# Mutating a minibinder against a DUF4362 domain-containing protein

## The starting design

The starting design is a helical minibinder of 84 residues that rests its first and third helices against a DUF4362 domain-containing protein from Clostridiaceae. All structures and effects described here are computational predictions of the binding interface, not measurements.

Target sequence: MNNEKPHEYLALRDTGYMTINSVIDSSGIVDNDIPIRDFFENIDLNYPSKIIIEKYTLEGEPSFKIIEFNGKKIKYIYDLSKTIDKTIKTYKGNNYKIRHESNSIYYDLYNNNKFVINMIYYQIKKI

Starting binder sequence: DEEERLQAFFQGVQAELYATMGAPISLEEKERRVLALIAPLLAVAAVVTDPLNQFFVKMLLAQNERQLKRIRERMREEERERRQ

Predicted structure:
Amino acid sequence: MNNEKPHEYLALRDTGYMTINSVIDSSGIVDNDIPIRDFFENIDLNYPSKIIIEKYTLEGEPSFKIIEFNGKKIKYIYDLSKTIDKTIKTYKGNNYKIRHESNSIYYDLYNNNKFVINMIYYQIKKI
Amino acid sequence: DEEERLQAFFQGVQAELYATMGAPISLEEKERRVLALIAPLLAVAAVVTDPLNQFFVKMLLAQNERQLKRIRERMREEERERRQ
Repeated sequence: MNNEKPHEYLALRDTGYMTINSVIDSSGIVDNDIPIRDFFENIDLNYPSKIIIEKYTLEGEPSFKIIEFNGKKIKYIYDLSKTIDKTIKTYKGNNYKIRHESNSIYYDLYNNNKFVINMIYYQIKKI
Repeated sequence: DEEERLQAFFQGVQAELYATMGAPISLEEKERRVLALIAPLLAVAAVVTDPLNQFFVKMLLAQNERQLKRIRERMREEERERRQ
């Protein structure tokens, strides 16, 4: 296994990556975070992957957090185009770090050990 | 066609893995179901020649093997707790 094919030609021919889908509810809660954990572990293994995280605002507007790893770099797209903000913001880095605070989990984007932005924040649903 | 069937198989394996890990079932049943996903992945790995499909099989195997390791560690932890 080497890089005989472009990493951008990935999972499902339409997306170029093996795409993982997840939802964070409007309160920031996730029932099962295994899909999110698996995406970031693909990064640890240098496996190209993509996750699309859908989150609704309290007003019911959809927002999307799209994170792509091409085998070397991480691209984070925060898509608010369907909300009142009408914006799409893109960030790039080459690593991530996890922060745990009480019942909350944070995945932060880094570029050469410099903090760029928090990509994902959620809480695990308590029973 | 055959390529479309293979892509649907890959997507189905990933979806089933995540449903299994989130299901309210025993660790033993989770182990059984994850092993049942690994077996056909190994079979596909033995016959695929396209480098992109070889990569997808490797990714799916890594995902399933990670969850299997987690399941087995939890089972060992439960056994240790019962002996205390």

On binder helix 1, E3 forms a salt bridge with target R13. Further along, Y18 lies among target I20, I34, P35 and D38, and hydrogen-bonds to D38.

On binder helix 3, F56, M59 and L60 gather around target M18, while F55 rests against target loop residues Y47 and P48. Binder R66, Q67 and R70 then make polar contacts along the target helix that carries D38, E41 and N42.

Each variant is built on the baseline, the best design up to that point, and compared with it. All mutations are in the binder.

## N53F

With N53F, in helix 3, predicted affinity rises. The asparagine has no consistent contact with the target, and the phenylalanine only grazes target R13. So light a touch does not fully explain the gain, though the ring may add nonpolar surface at the edge of the interface. N53F enters the baseline.

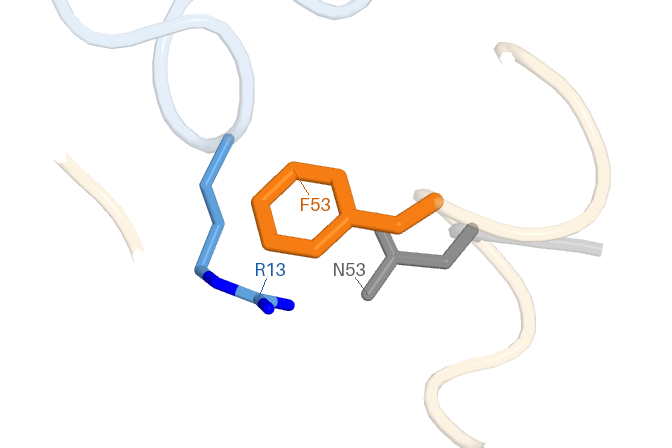
N53F beside target R13, with the old side chain in gray, the new one in orange and target residues in blue. These views use one predicted model apiece and draw its polar contacts as dashes; only those that persist from model to model count as bonds in the text.

## Y18W

Y18W, in helix 1, makes predicted affinity fall sharply. The tyrosine nestles among target I20, I34, P35 and D38 and hydrogen-bonds to D38, whereas the tryptophan variant cannot be placed reliably on the target. The larger ring, which lacks the hydroxyl, may match neither the shape nor the chemistry of this site. Y18 stays.

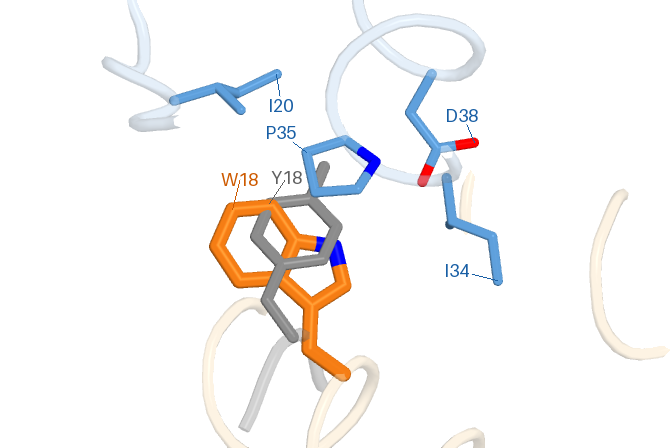
Y18W with target I20, I34, P35 and D38.

## E3N

Predicted affinity falls with E3N. The shorter, neutral asparagine gives up the salt bridge to target R13 and finds no lasting partner. Binder F10 and Q14 also lose contact with target M18, and binder F56 with target Y17. The charge pair may therefore help seat the wider interface, and E3 is kept.

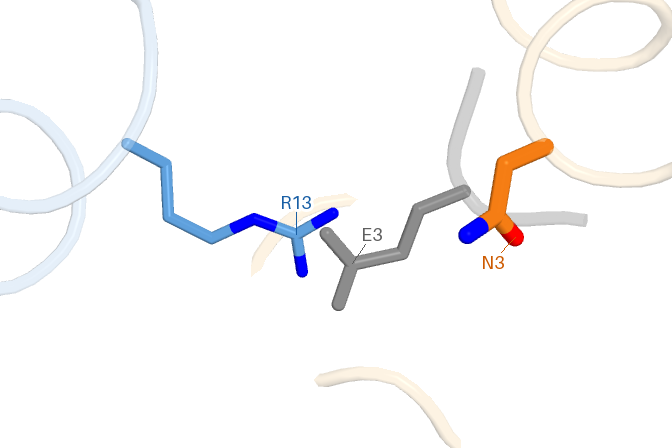
E3N next to target R13.

## F53T

Replacing the new phenylalanine through F53T lowers predicted affinity. Threonine brushes target L12 instead of R13, binder D50 loses its salt bridge to target R13, and binder F10 leaves target M18. As the ring outperforms both asparagine and threonine, its bulk plausibly supports neighbouring contacts. The baseline retains F53.

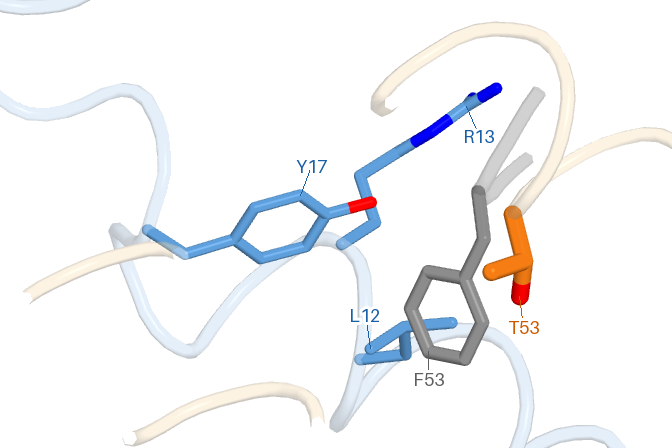
F53T among target L12, R13 and Y17.

## Q7A

Under Q7A, in helix 1, predicted affinity falls. The glutamine hydrogen-bonds to the backbone of target L10 and L12 and lies against target A11 and L12. Alanine keeps none of this, presumably because a methyl group has neither the reach nor the polar atoms to engage that backbone. Q7 remains.

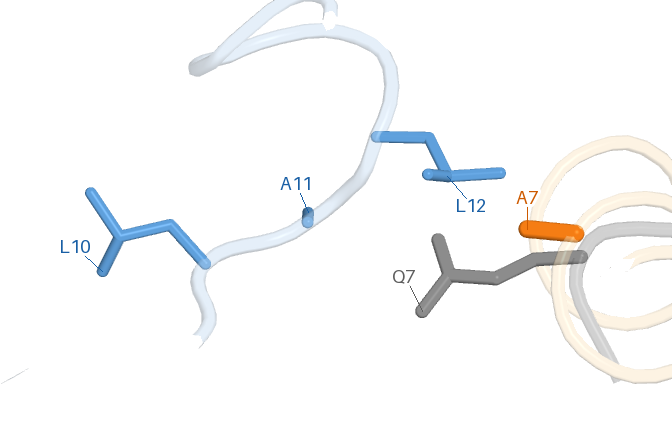
Q7A alongside target L10, A11 and L12.

## Q67F

A large fall in predicted affinity follows Q67F, in helix 3. The glutamine leans on target I34 and hydrogen-bonds to target D38; with phenylalanine, the arrangement of the complex becomes uncertain. A ring might seem to suit I34, but it probably crowds the site and cannot donate a hydrogen bond to D38. The variant is dropped.

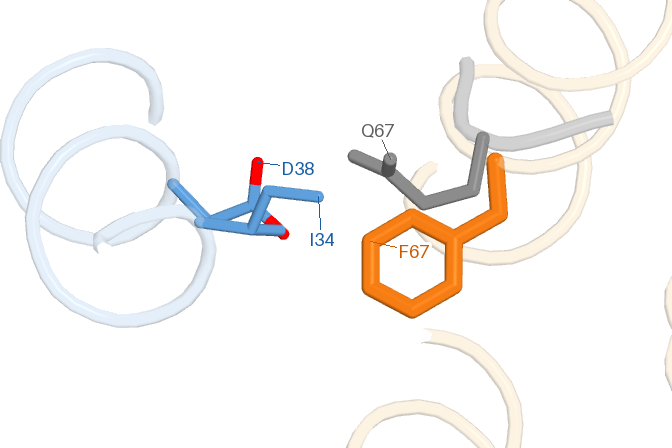
Q67F near target I34 and D38.

## Y18F

For Y18F, predicted affinity falls steeply. Phenylalanine preserves the ring that sits among target I20, I34 and P35, yet no trustworthy binding mode emerges. Only the hydroxyl has been removed, which points to its hydrogen bond with target D38 as a central part of the tyrosine's role. Y18 is retained.

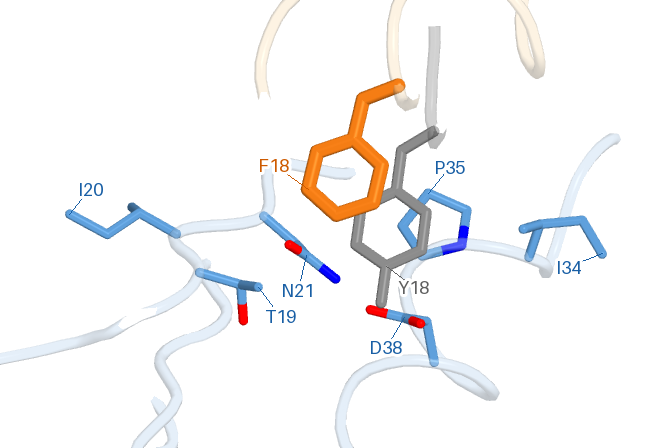
Y18F with target I20, I34, P35, D38 and nearby residues.

## Q67N

Q67N brings a large rise in predicted affinity. Asparagine, shorter by one methylene, keeps the hydrogen bond to target D38 and lets go of target I34. No added contact accounts for the gain. Together with Q67F, the result suggests a tight space where a compact amide can meet D38 with less strain. N67 is carried forward.

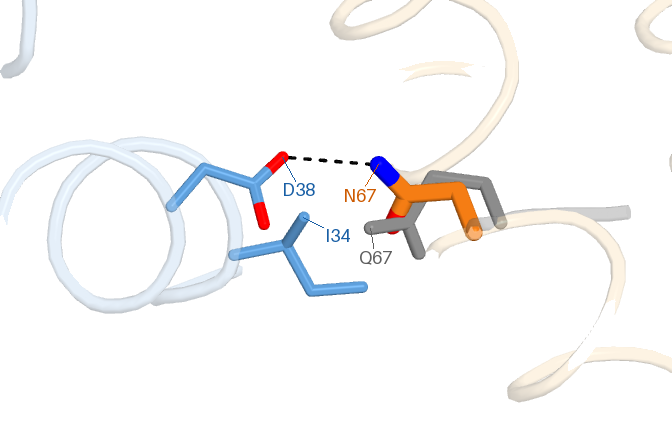
Q67N near target I34 and D38.

## L52R

Predicted affinity falls markedly with L52R, near the start of helix 3. The leucine rests against target R13, while the arginine holds no stable contact with the target. A nonpolar side chain can lie along the aliphatic stem of R13, but another positive charge is probably repelled by it. L52 stays.

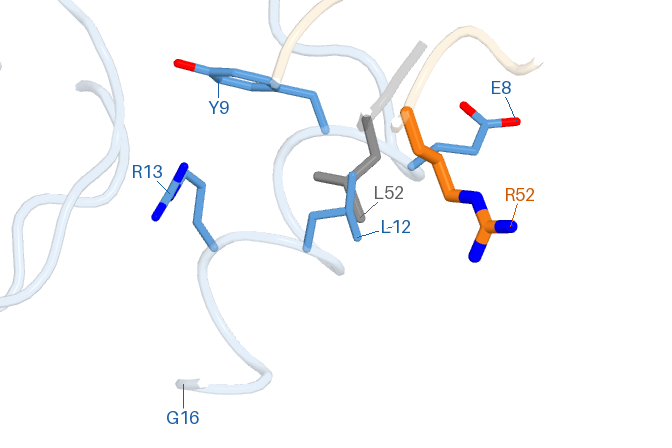
L52R among target E8, Y9, L12, R13 and G16.

## R66F

With R66F, predicted affinity falls. The arginine forms a salt bridge with target D38 and lies against target E41. Phenylalanine keeps the E41 contact and reaches target L45, and binder R70 settles against target I34, but the bridge is gone. On this acidic face, the added packing apparently cannot replace a charge pair, so R66 is kept.

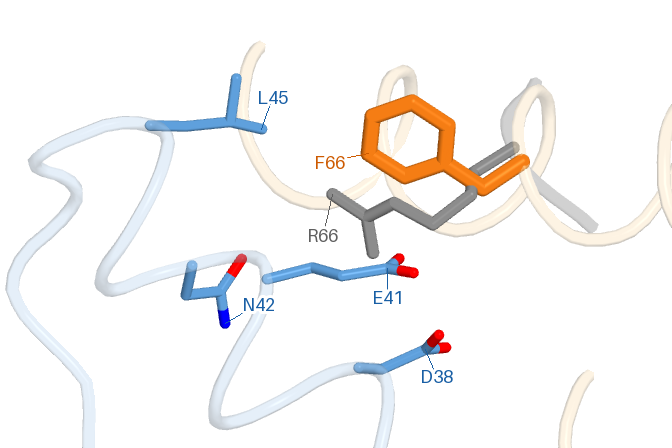
R66F facing target D38, E41, N42 and L45.

## Y18R

Y18R sends predicted affinity far down. Arginine could in principle pair with target D38, but the variant has no dependable placement on the target. A flexible, charged chain is probably a poor substitute for a ring among target I20, I34 and P35. Alongside Y18W and Y18F, this suggests that the site needs both the tyrosine's shape and its hydroxyl. The baseline is unchanged.

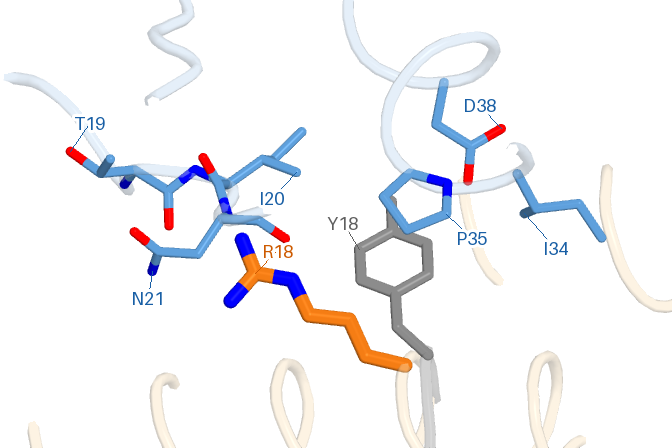
Y18R laid onto the baseline's pose, with target I20, I34, P35, D38 and nearby residues.

## F55R

The helix 3 mutation F55R raises predicted affinity. Like the phenylalanine, the arginine lies against target Y47 and P48, and it adds a hydrogen bond to the backbone of target G16. Its long stem seems to preserve the packing while its tip reaches a polar partner that the ring cannot use. R55 joins the baseline.

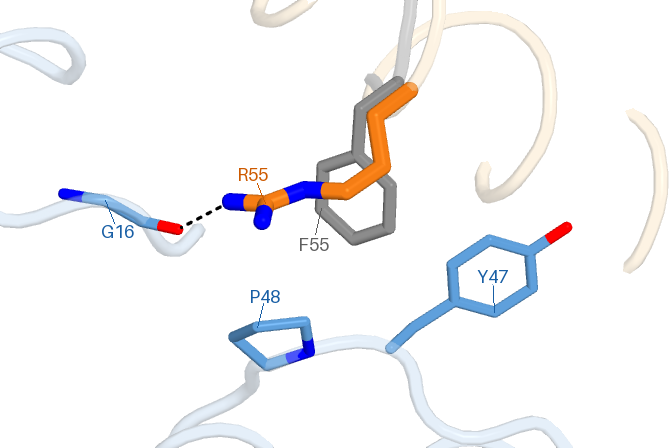
F55R with target G16, Y47 and P48.

## M21Y

Predicted affinity falls a long way with M21Y, in helix 1. Both side chains touch target I34, but with tyrosine the binder sits differently. Binder Y18, M59 and R66 gain contacts with target N32, Y17 and N42 respectively, while binder Q7 loses target A11 and L12, including the backbone hydrogen bond to L12. The rigid ring may push the helix out of position where flexible methionine adapts. M21 remains.

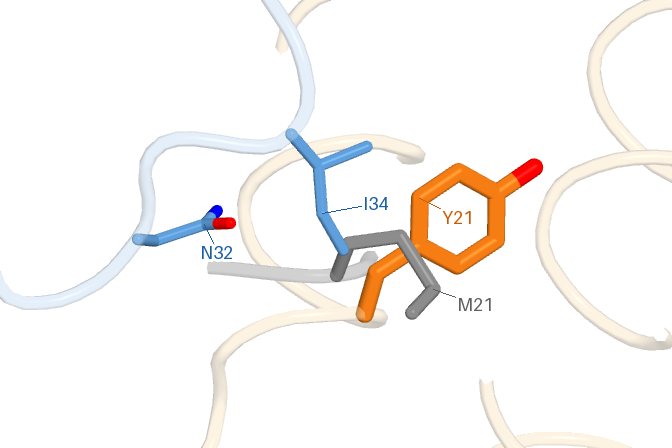
M21Y beside target N32 and I34.

## Q63R and R70F

Combining Q63R and R70F, both in helix 3, produces a steep fall in predicted affinity. R63 keeps the glutamine's hydrogen bond to target N42, and adds salt bridges to target D38 and E41 and a bond to the D38 backbone. At position 70, the arginine touches target I34 and bridges to D38, despite the positive target R37 nearby; phenylalanine instead lies on target N32.

The binder also moves. Its F56 gains target Y47, but its E3 loses target R13, and its Q7 loses target A11 and the bond to the L12 backbone. These distant losses may outweigh the new charge pairs, although neither mutation can be blamed alone. Both are discarded.

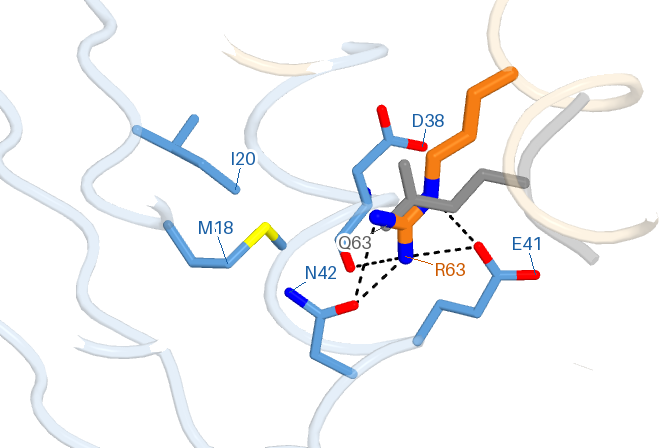
Q63R with target M18, I20, D38, E41 and N42.

## F10L and Q63N

Predicted affinity rises when F10L, in helix 1, is paired with Q63N. Leucine maintains the phenylalanine's contact with target M18. N63 gives up the hydrogen bond to target N42 and only skims D38 and N42, while binder E4 and Q7 newly meet target Y9. The smaller side chains may let helix 1 settle closer, but their contributions cannot be separated. Both pass into the baseline.

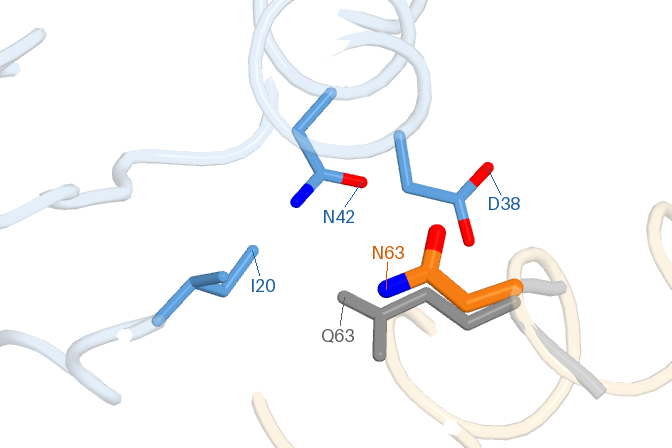
Q63N near target I20, D38 and N42.

## Q14S and R70Y

With Q14S, in helix 1, and R70Y together, predicted affinity falls sharply. Serine still touches target M18 but lacks the glutamine's hydrogen bond to the backbone of target T19. Y70 gives up the salt bridge to target D38 and makes only glancing contact with target I127. Binder E4 also loses target Y9. Either lost polar interaction could be responsible, and neither mutation is adopted.

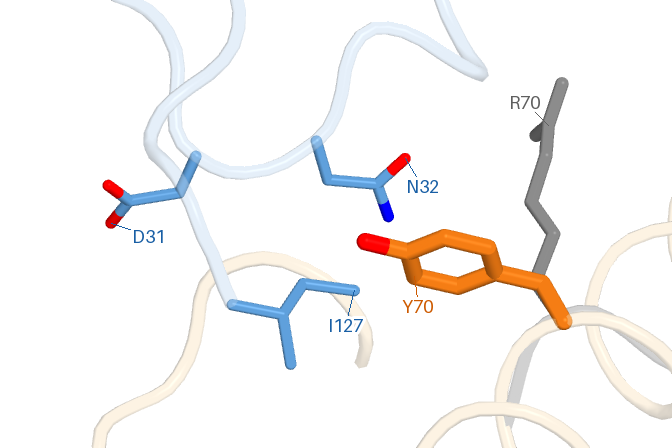
R70Y with target D31, N32 and I127, the baseline binder laid onto the variant's pose.

## E3F

E3F causes a large fall in predicted affinity. The ring lies against target R13 but cannot form the glutamate's salt bridge. Binder D50 loses its own bridge to R13, and binder Q7 its hydrogen bonds to the backbone of target L10 and L12, although binder L52 gains target G16. As with E3N, removing the negative charge appears to unsettle other contacts. E3 stays.

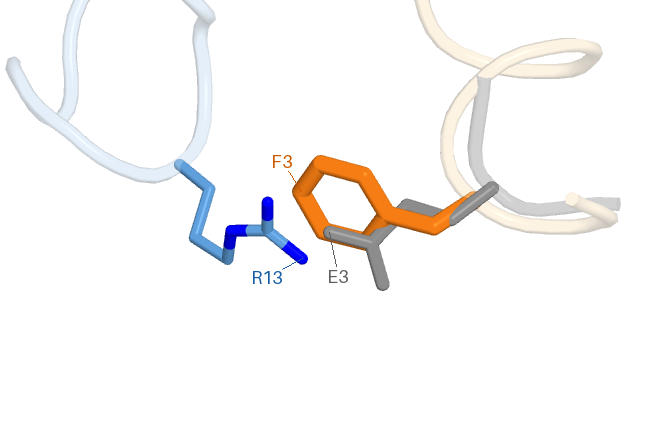
E3F next to target R13.

## Q14E and F56M

Predicted affinity falls heavily for the pair Q14E and F56M. In the baseline, Q14 touches target M18 and hydrogen-bonds to the backbone of target T19, while F56 spans target L12, G16, Y17 and M18. The variant yields no reliable complex, so its contacts are unknown. Glutamate lacks the amide's hydrogen-bond donor and methionine lacks the ring's broad face; either could matter. The baseline stands.

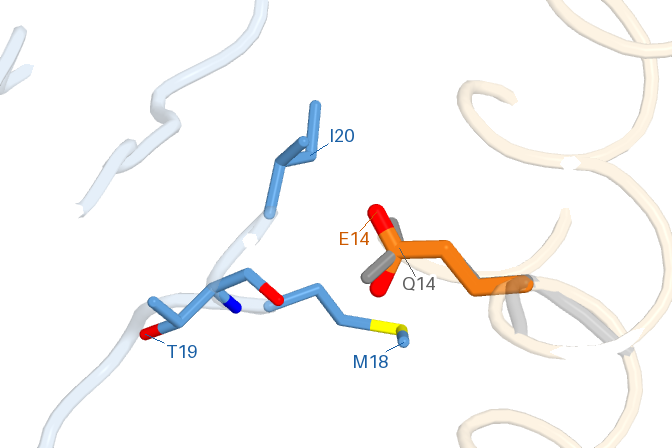
Q14E laid onto the baseline's pose, with target M18, T19 and I20.

## The final design

The best design carries F10L, N53F, F55R, Q63N and Q67N. Its predicted affinity is far above that of the start, and its interface is modelled with confidence. Here binder F53 rests on target L12, and binder R55 remains against target Y47 and P48, though its hydrogen bond to G16 is no longer seen.

Final binder sequence: DEEERLQAFLQGVQAELYATMGAPISLEEKERRVLALIAPLLAVAAVVTDPLFQRFVKMLLANNERNLKRIRERMREEERERRQ

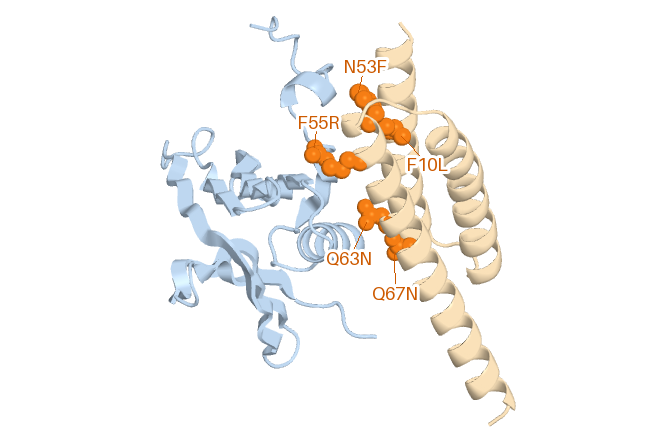
The final complex, with the target in pale blue, the binder in pale orange and side chains that differ from the start as orange spheres.

## What the target asks of a binder

Around target D38, the predictions favor well-fitted polar partners: tyrosine at binder position 18, a short amide at 67 and arginine at 66. Flexible methionine is preferred to tyrosine at 21, against target I34. Binder R70 also pairs with D38, but it changes only alongside other mutations, so its own value is uncertain.

Around target R13, they favor an acid at binder position 3, leucine at 52 and a large nonpolar residue at 53, with a glutamine at 7 to reach the neighbouring target backbone. Arginine at 55 suits target Y47 and P48. Target M18 is covered by binder L10, Q11, Q14, F56, M59 and L60, although no variant tests any of these alone.

The predictions argue against replacing binder Y18, placing a positive charge at 52, shortening Q7 to alanine, or putting aromatic rings at 3, 21, 66 or 67. They also disfavor local gains that come with displacing helix 1 from the target stretch between L10 and R13.